# Nanobody edits against a bacterial sulfate transporter, one mutant at a time

The target is a sulfate transporter from *Salmonella enterica*, possibly just one domain of it, and the binder is a nanobody. Both chains are numbered sequentially from their first residue.

Target: MTPQLTWTREAGTLMLAGELDQDVLTPLWDARVEAMTGVTRIDLSQISRVDTGGLALLAHLVNQAKKTGQCRVAVWR

Starting nanobody: QVQLVESGGALVQPGGSLRLSCAASGFTLFSGLVRWYRQAPGKEREWVAGMIPAIDLDSYEDSVKGRFTISRDDARNTVYLQMNSLKPEDTAVYYCNVNSNGDYWGQGTQVTVSS

The structures here are computer models, and the binding outcomes are computational estimates drawn from predicted interfaces; nothing has been measured.

## 1. G50P

Gly50 sits in the nanobody's CDR2, where it makes only slight contact with the target's Trp76. This mutant swaps it for proline. The incumbent, meaning the best design so far, is the starting nanobody.

With the incumbent as the point of comparison, the predicted binding outcome for G50P is a loss. The model gives no reliable placement for Pro50. Proline's rigid ring may not suit the loop here, so the incumbent stays.

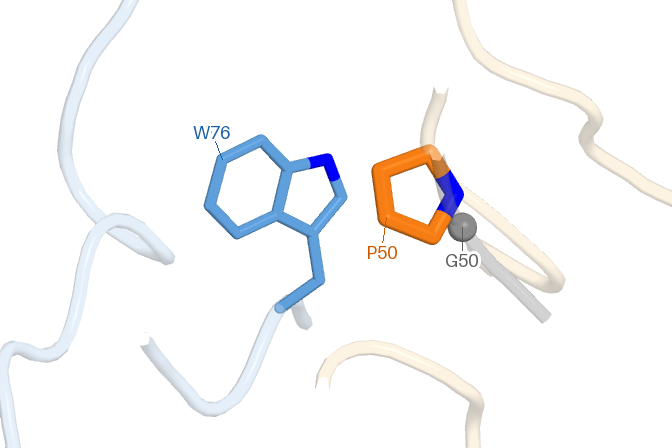
Close-up of G50P near the target's Trp76, with the old side chain in gray, the new one in orange and the target in blue. Dashes in these pictures mark polar contacts in a single prediction; only those that persist from model to model count as bonds in the text.

## 2. I55F + S59R

Both edits fall in CDR2. Ile55 rests against the target's Ala59, and Ser59 sits against its Trp76. One becomes phenylalanine, the other arginine.

The double mutant's predicted grip on the target is looser than before, and the starting design remains the incumbent. Neither new side chain settles into a position the model trusts. Both are larger than what they replace, and arginine adds a charge, so crowding is a plausible cause. The pair can't say which edit does the harm.

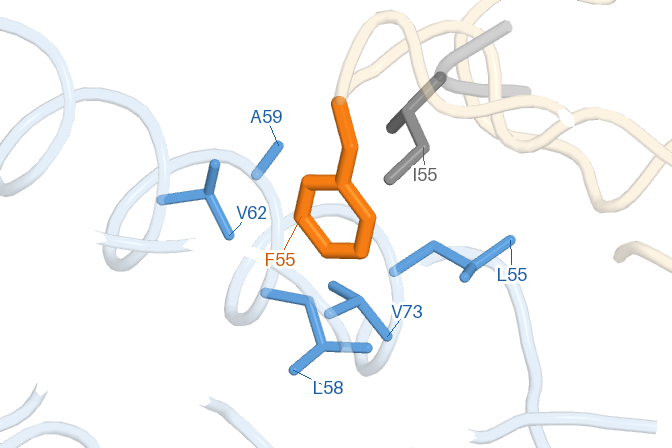
Close-up of I55F with the target's Leu55, Leu58, Ala59, Val62 and Val73.

## 3. S100N

Ser100, in CDR3, lightly touches the target's Val50. The edit to asparagine keeps the residue polar but makes it a little larger.

Predicted binding to the target after S100N: improved, tentatively. The mutant becomes the incumbent. Asn100 touches Val50 as lightly as serine did. Next to it, the binder's Asn99 now rests against Val50 too, while Tyr37 loses a side-chain hydrogen bond to the backbone of the target's Arg77. These contacts don't clearly explain the gain.

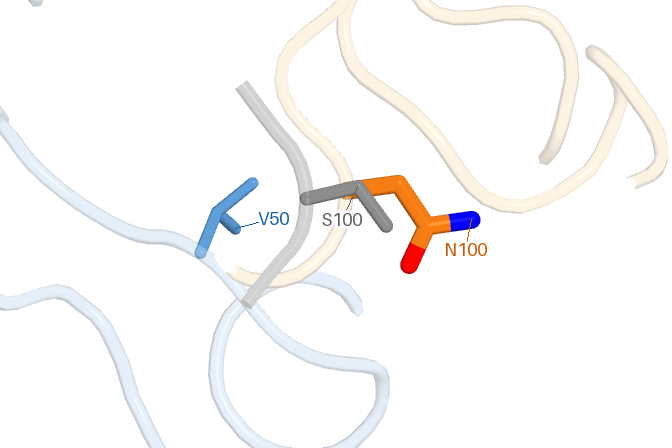
Close-up of S100N beside the target's Val50.

## 4. N99W

Asn99 is a busy CDR3 residue. Its side chain hydrogen-bonds to the target's backbone at Ser48 and Val50, and it also lies against Arg49 and Val50. Here it becomes tryptophan.

Checked in silico, N99W looks like a severe binder downgrade, and S100N remains the incumbent. The model can't place Trp99 with confidence. Tryptophan is far bulkier than asparagine and lacks its side-chain amide, so it probably can't replace those two hydrogen bonds.

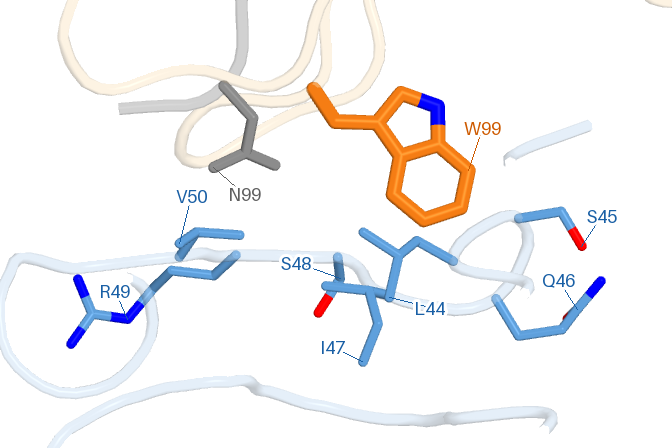
Close-up of N99W with the target's loop from Leu44 to Val50.

## 5. R35Y + N100S

Arg35, in CDR1, hydrogen-bonds through its side chain to the backbone of the target's Leu44. It also lies against the target's Arg77, a neighbor of like charge. This mutant makes it tyrosine and returns position 100 from asparagine to serine.

Against the incumbent, the predicted outcome for the pair is a loss, so neither edit is kept. Tyr35 rests on Val75 without the bond to Leu44. Ser100 gains a backbone-to-backbone hydrogen bond with Val50, and the binder's Asp62 forms a salt bridge with the target's Arg72, but Asn99 loses its bond to Val50. The missing arginine bond may matter, though the two edits can't be separated here.

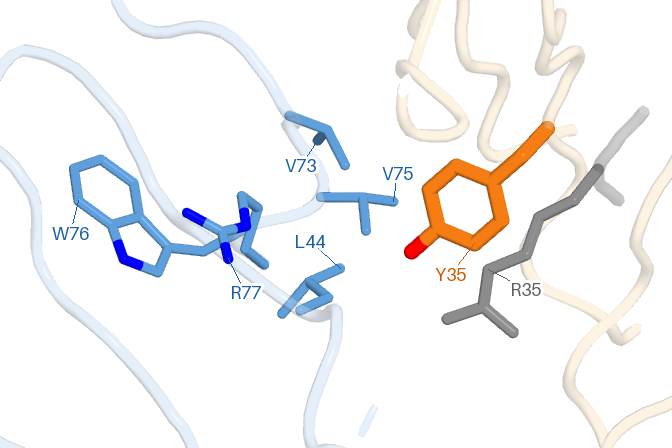
Close-up of R35Y with the target's Leu44, Val73, Val75, Trp76 and Arg77.

## 6. G50L

Position 50 comes up again, this time as leucine. In the incumbent, Gly50 has no lasting contact with the target.

The G50L mutant's predicted grip is much tighter than before, and it becomes the incumbent, carrying S100N with it. Leu50 lies against the target's Val75 and Arg77. Nearby, Arg35 adds a second side-chain hydrogen bond, to the backbone of Arg77, while Ile52 reaches Leu55 and Leu57 reaches Val75. Glycine has no side chain to offer, so the likely benefit is new greasy surface against this strand.

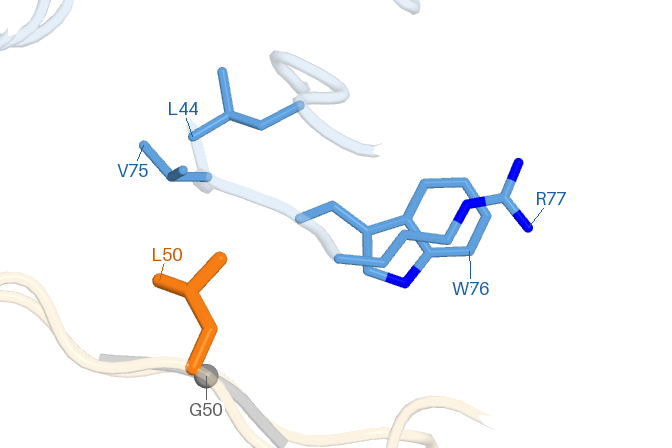
Close-up of G50L with the target's Leu44, Val75, Trp76 and Arg77.

## 7. L57W

Leu57, in CDR2, now rests against the target's Val75. The edit replaces it with tryptophan, which is also greasy but much larger.

Predicted binding after L57W: strongly reduced, though tentatively, as with any computed result. The incumbent stands. Trp57 touches Ala74 and Val75 and even hydrogen-bonds to the backbone of Val75, while Ile52 trades Leu55 for Val75. On contacts alone this looks respectable, so they don't explain the drop. Tryptophan's bulk is one possible cause.

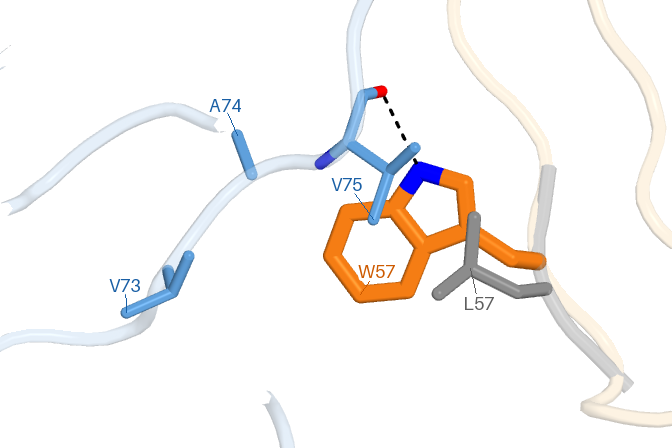
Close-up of L57W with the target's Val73, Ala74 and Val75.

## 8. R35N + L57I

Arg35's side chain now bonds to the target's backbone at both Leu44 and Arg77, and Leu57 sits on Val75. This mutant shortens the first to asparagine and reshapes the second to isoleucine.

In silico, the pair looks like a marked downgrade, and the incumbent stays. Asn35 only grazes Val75, Ile57 moves to Val62 and Val73, and the whole binder shifts on the target. Asparagine is much shorter than arginine, which probably costs both backbone bonds. The isoleucine's share of the loss is unknown.

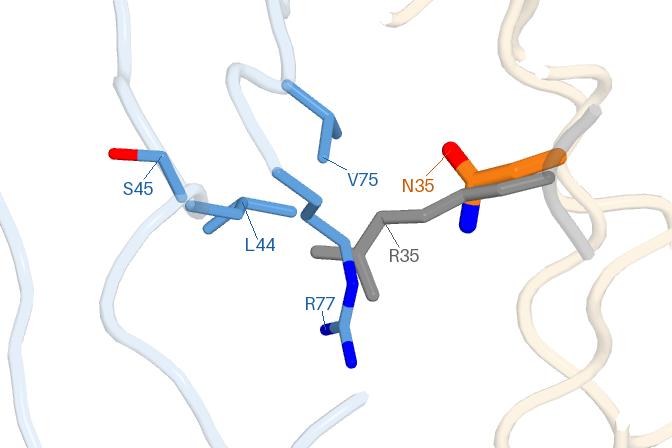
Close-up of R35N with the target's Leu44, Ser45, Val75 and Arg77.

## 9. N99G

Asn99 still bonds to the target's backbone at Ser48 and Val50. Glycine removes its side chain altogether.

Set against the incumbent, N99G's predicted outcome is a heavy loss, and the edit is dropped. Gly99 keeps no lasting contact. Arg35 loses its bond to Arg77, and the binder's Asn101 loses a backbone-to-backbone bond with Val50. With no side chain, glycine can't supply the amide that made the original bonds, which is the likeliest reason.

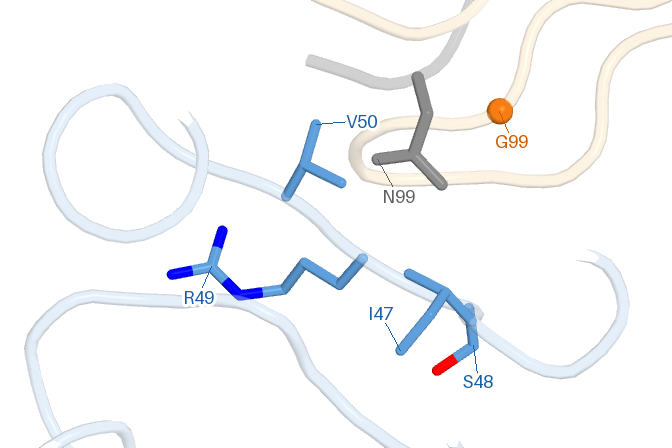
Close-up of N99G with the target's Ile47, Ser48, Arg49 and Val50.

## 10. I52P

Ile52, in CDR2, rests against the target's Leu55. The edit is to proline.

The I52P mutant's predicted grip is far looser than before, leaving the incumbent in place. Pro52 has no placement the model stands behind. Proline is stiffer than isoleucine and offers a different greasy shape, so the loop may no longer present itself as well.

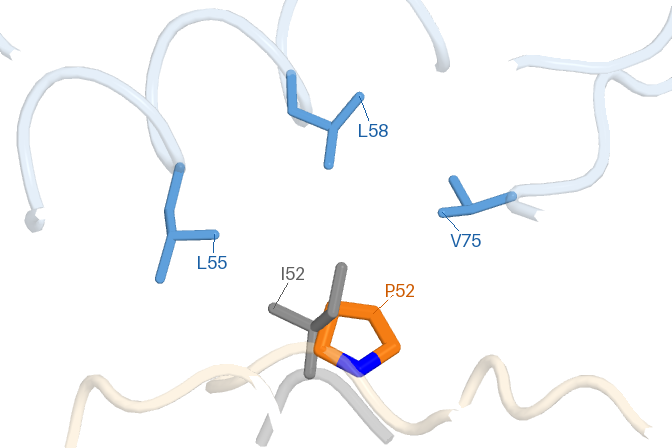
Close-up of I52P, laid onto the earlier design's pose, with the target's Leu55, Leu58 and Val75.

## 11. L57F + G102H

Leu57 sits on the target's Val75, while Gly102, in CDR3, lightly touches Ser48 and Arg49. They become phenylalanine and histidine.

Predicted binding to the target after both edits: reduced, tentatively. The incumbent is unchanged. Phe57 covers Val62 as well as Val75, but His102 finds no lasting contact, and Ile52 swaps Leu55 for Val75. Added bulk at either position might be to blame, and this mutant can't tell them apart.

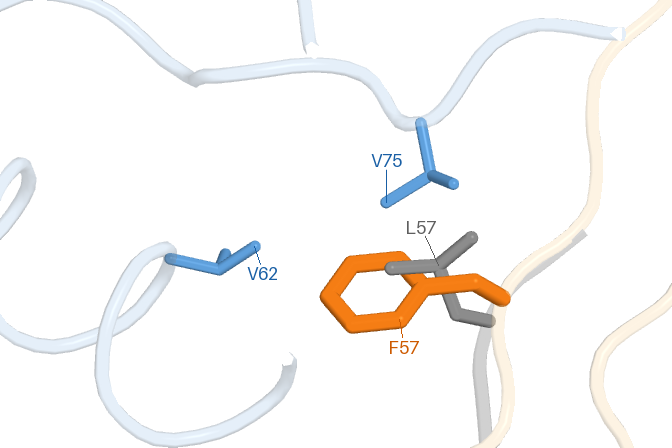
Close-up of L57F with the target's Val62 and Val75.

## 12. R35Y

Tyrosine returns at position 35, now alone. Arg35 holds the target's backbone at Leu44 and Arg77.

Checked computationally, R35Y looks like a steep binder downgrade, and arginine stays. Tyr35 has no dependable position in the model. Tyrosine lacks arginine's long, charged, hydrogen-bonding end, so it probably can't make both backbone bonds.

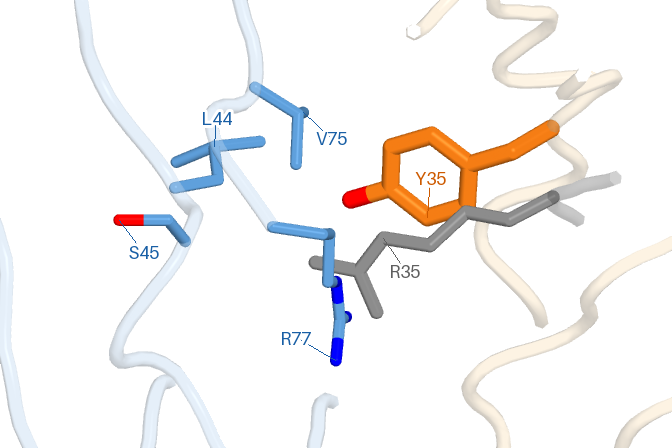
Close-up of R35Y with the target's Leu44, Ser45, Val75 and Arg77.

## 13. L50R

Leu50, carried forward from G50L, rests against the target's Val75 and Arg77. This edit replaces it with arginine.

Compared with the incumbent, the predicted binding outcome for L50R is a large loss, and leucine is kept. The model can't settle on a position for Arg50. The edit puts a positive charge where a greasy side chain lay beside the target's own Arg77, and repulsion is a likely contributor.

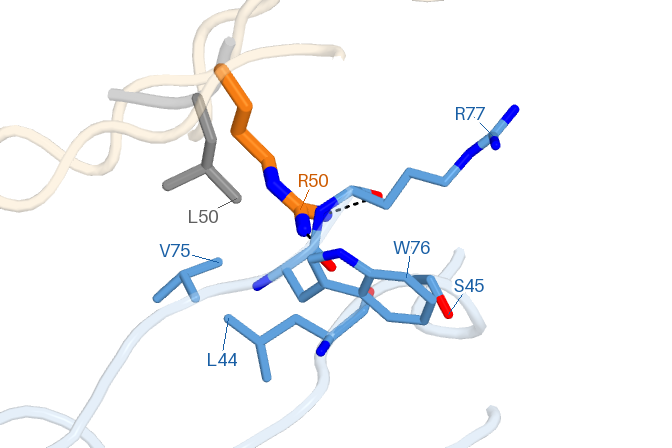
Close-up of L50R with the target's Leu44, Ser45, Val75, Trp76 and Arg77.

## 14. L50K

The same leucine, with the same two contacts, now becomes lysine.

The L50K mutant's predicted grip is much looser than the incumbent's, and the edit goes no further. Lys50's placement is as uncertain as Arg50's. Lysine is also long and positively charged, so the same clash of charge with Arg77 probably applies.

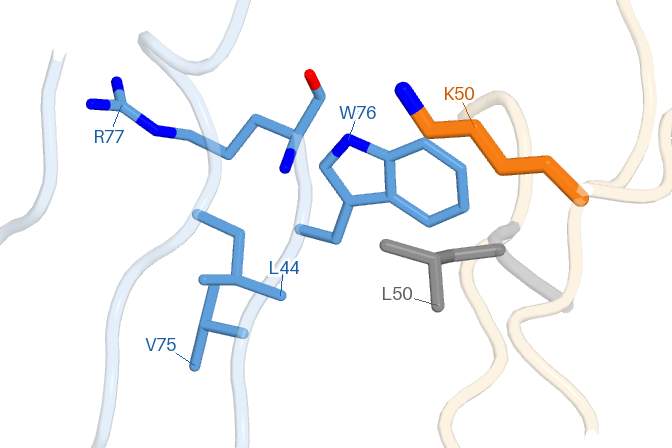
Close-up of L50K with the target's Leu44, Val75, Trp76 and Arg77.

## 15. L57E + N101E

Leu57 rests on the target's Val75. Asn101, in CDR3, uses its backbone to hydrogen-bond with Arg49 and with the backbone of Val50. Both residues become glutamate.

Predicted binding after the two edits: improved, tentatively. Both join S100N and G50L in the new incumbent. Glu57 forms a salt bridge with the target's Arg72 while still touching Val75. Glu101 keeps its backbone bonds, adds a salt bridge with Arg49 and lies against Asp51. Negative side chains facing positive ones are a sensible explanation, but the gain belongs to the pair.

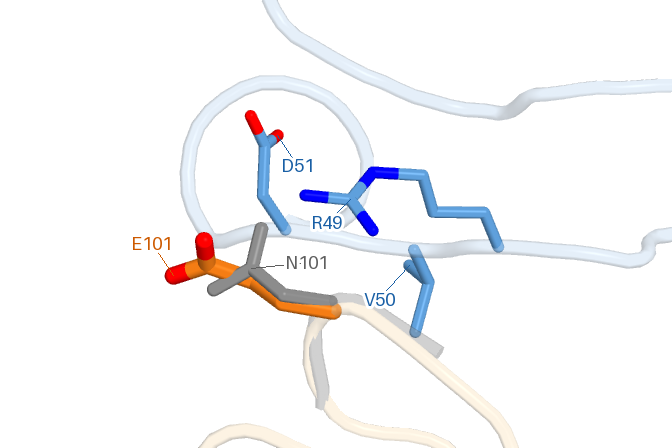
Close-up of N101E with the target's Arg49, Val50 and Asp51.

## 16. I55N + N99G

Ile55 now rests against the target's Leu58 and Ala59, and Asn99 keeps its two side-chain bonds to the backbone of Ser48 and Val50. They become asparagine and glycine.

In silico, this mutant looks like a drastic downgrade, so the incumbent holds. Asn55 keeps only Ala59, Gly99 just grazes Val50, and the binder shifts, with Arg35 losing its bond to Leu44. N99G was costly by itself in an earlier background, so it may account for much of this. The effect of I55N isn't isolated.

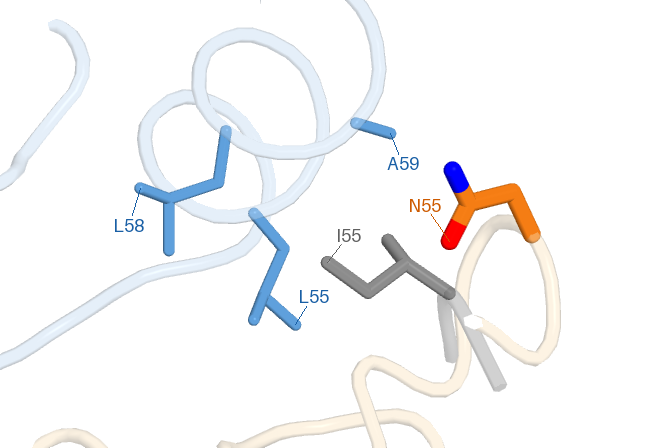
Close-up of I55N with the target's Leu55, Leu58 and Ala59.

## 17. N99Y

Asn99, with the same backbone bonds and its contacts to Arg49 and Val50, is now replaced by tyrosine.

Measured against the incumbent, the expected outcome for N99Y is a severe loss, and asparagine stays. The model offers no trustworthy position for Tyr99. Tyrosine has a polar tip, but it is bulky and lacks the amide, so it likely can't stand in for asparagine.

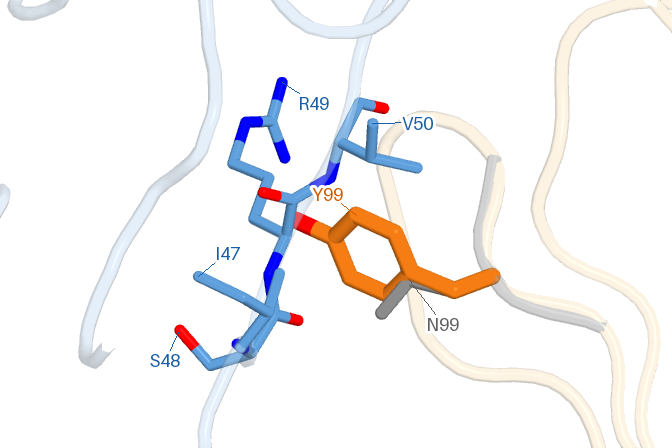
Close-up of N99Y, laid onto the earlier design's pose, with the target's Ile47, Ser48, Arg49 and Val50.

## 18. E101Q

Glu101 has a salt bridge with the target's Arg49, backbone bonds to Arg49 and Val50, and contact with Asp51. Glutamine has nearly the same shape without the charge.

The E101Q mutant's predicted grip is about as tight as before, and the incumbent keeps its glutamate. Gln101 retains the backbone bond with Val50 and the contact with Asp51, but loses both links to Arg49. The binder's Ser59 also leaves Trp76. The charge at 101 therefore seems to add little by itself.

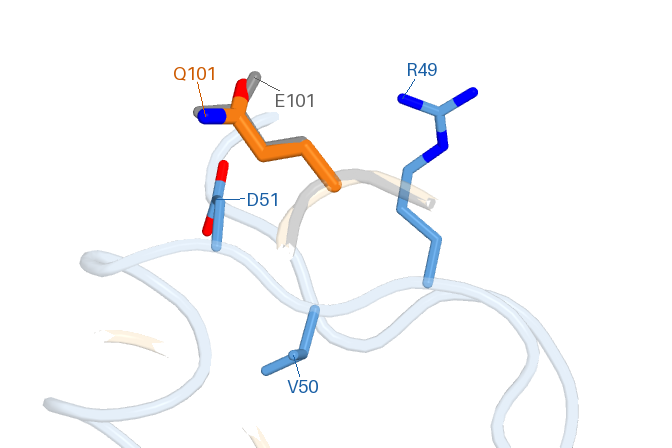
Close-up of E101Q with the target's Arg49, Val50 and Asp51.

## 19. R35T

Arg35 still bonds to the target's backbone at Leu44 and Arg77. Threonine is polar too, but short and uncharged.

Predicted binding after R35T: greatly reduced, tentatively, and the incumbent stands. Thr35 has no lasting contact, and the binder shifts. Trp47 leaves Trp76 and Arg77 for Ala74 and Val75, and Leu50 loses Trp76. Threonine is probably too short to make arginine's bonds.

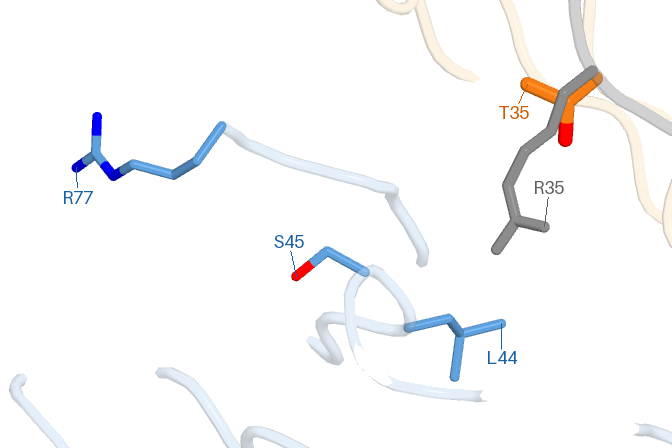
Close-up of R35T with the target's Leu44, Ser45 and Arg77.

## The overall best

The best design combines S100N, G50L, L57E and N101E. It is predicted to bind far better than the starting nanobody, through an interface modelled with confidence.

Final nanobody: QVQLVESGGALVQPGGSLRLSCAASGFTLFSGLVRWYRQAPGKEREWVALMIPAIDEDSYEDSVKGRFTISRDDARNTVYLQMNSLKPEDTAVYYCNVNNEGDYWGQGTQVTVSS

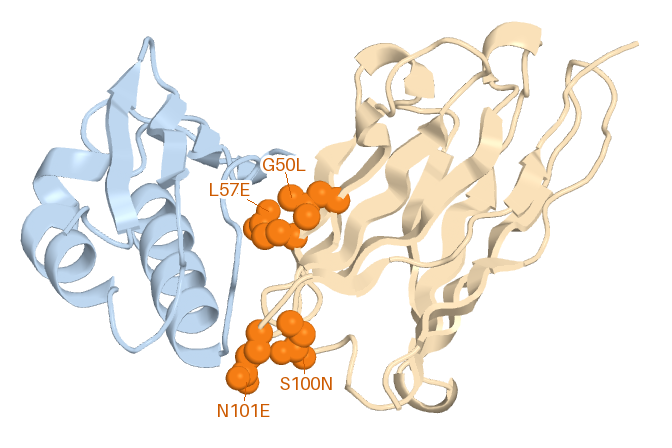
The whole final complex, with the target in pale blue, the binder in pale orange and the side chains that differ from the start as orange spheres.

## What this target wants from a binder

The predictions favor two polar anchors on the nanobody. Position 35 wants arginine, whose side chain reaches the target's backbone at Leu44 and Arg77. Tyrosine and threonine each fare far worse there alone, and asparagine does too in a paired mutant. Position 99 wants asparagine for the backbone at Ser48 and Val50; tryptophan, tyrosine and glycine all do badly.

Between those anchors, the target offers a greasier patch around Val75 and Trp76. Leucine at position 50 suits it, while arginine and lysine, both positive near the target's Arg77, are best avoided. Proline did poorly at 50 in the starting design and at 52 later, so a stiffer CDR2 looks unwise. Isoleucine is the best-supported choice at 52 and, less certainly, at 55, where alternatives were tried only in pairs.

The target's Arg49 and Arg72 make acidic partners reasonable. Glutamates at 57 and 101 helped together, but glutamine does about as well at 101, and glutamate at 57 was never tested alone. Tryptophan at 57 is disfavored despite its good contacts. Asparagine at 100 is also favored, for reasons the contacts leave open.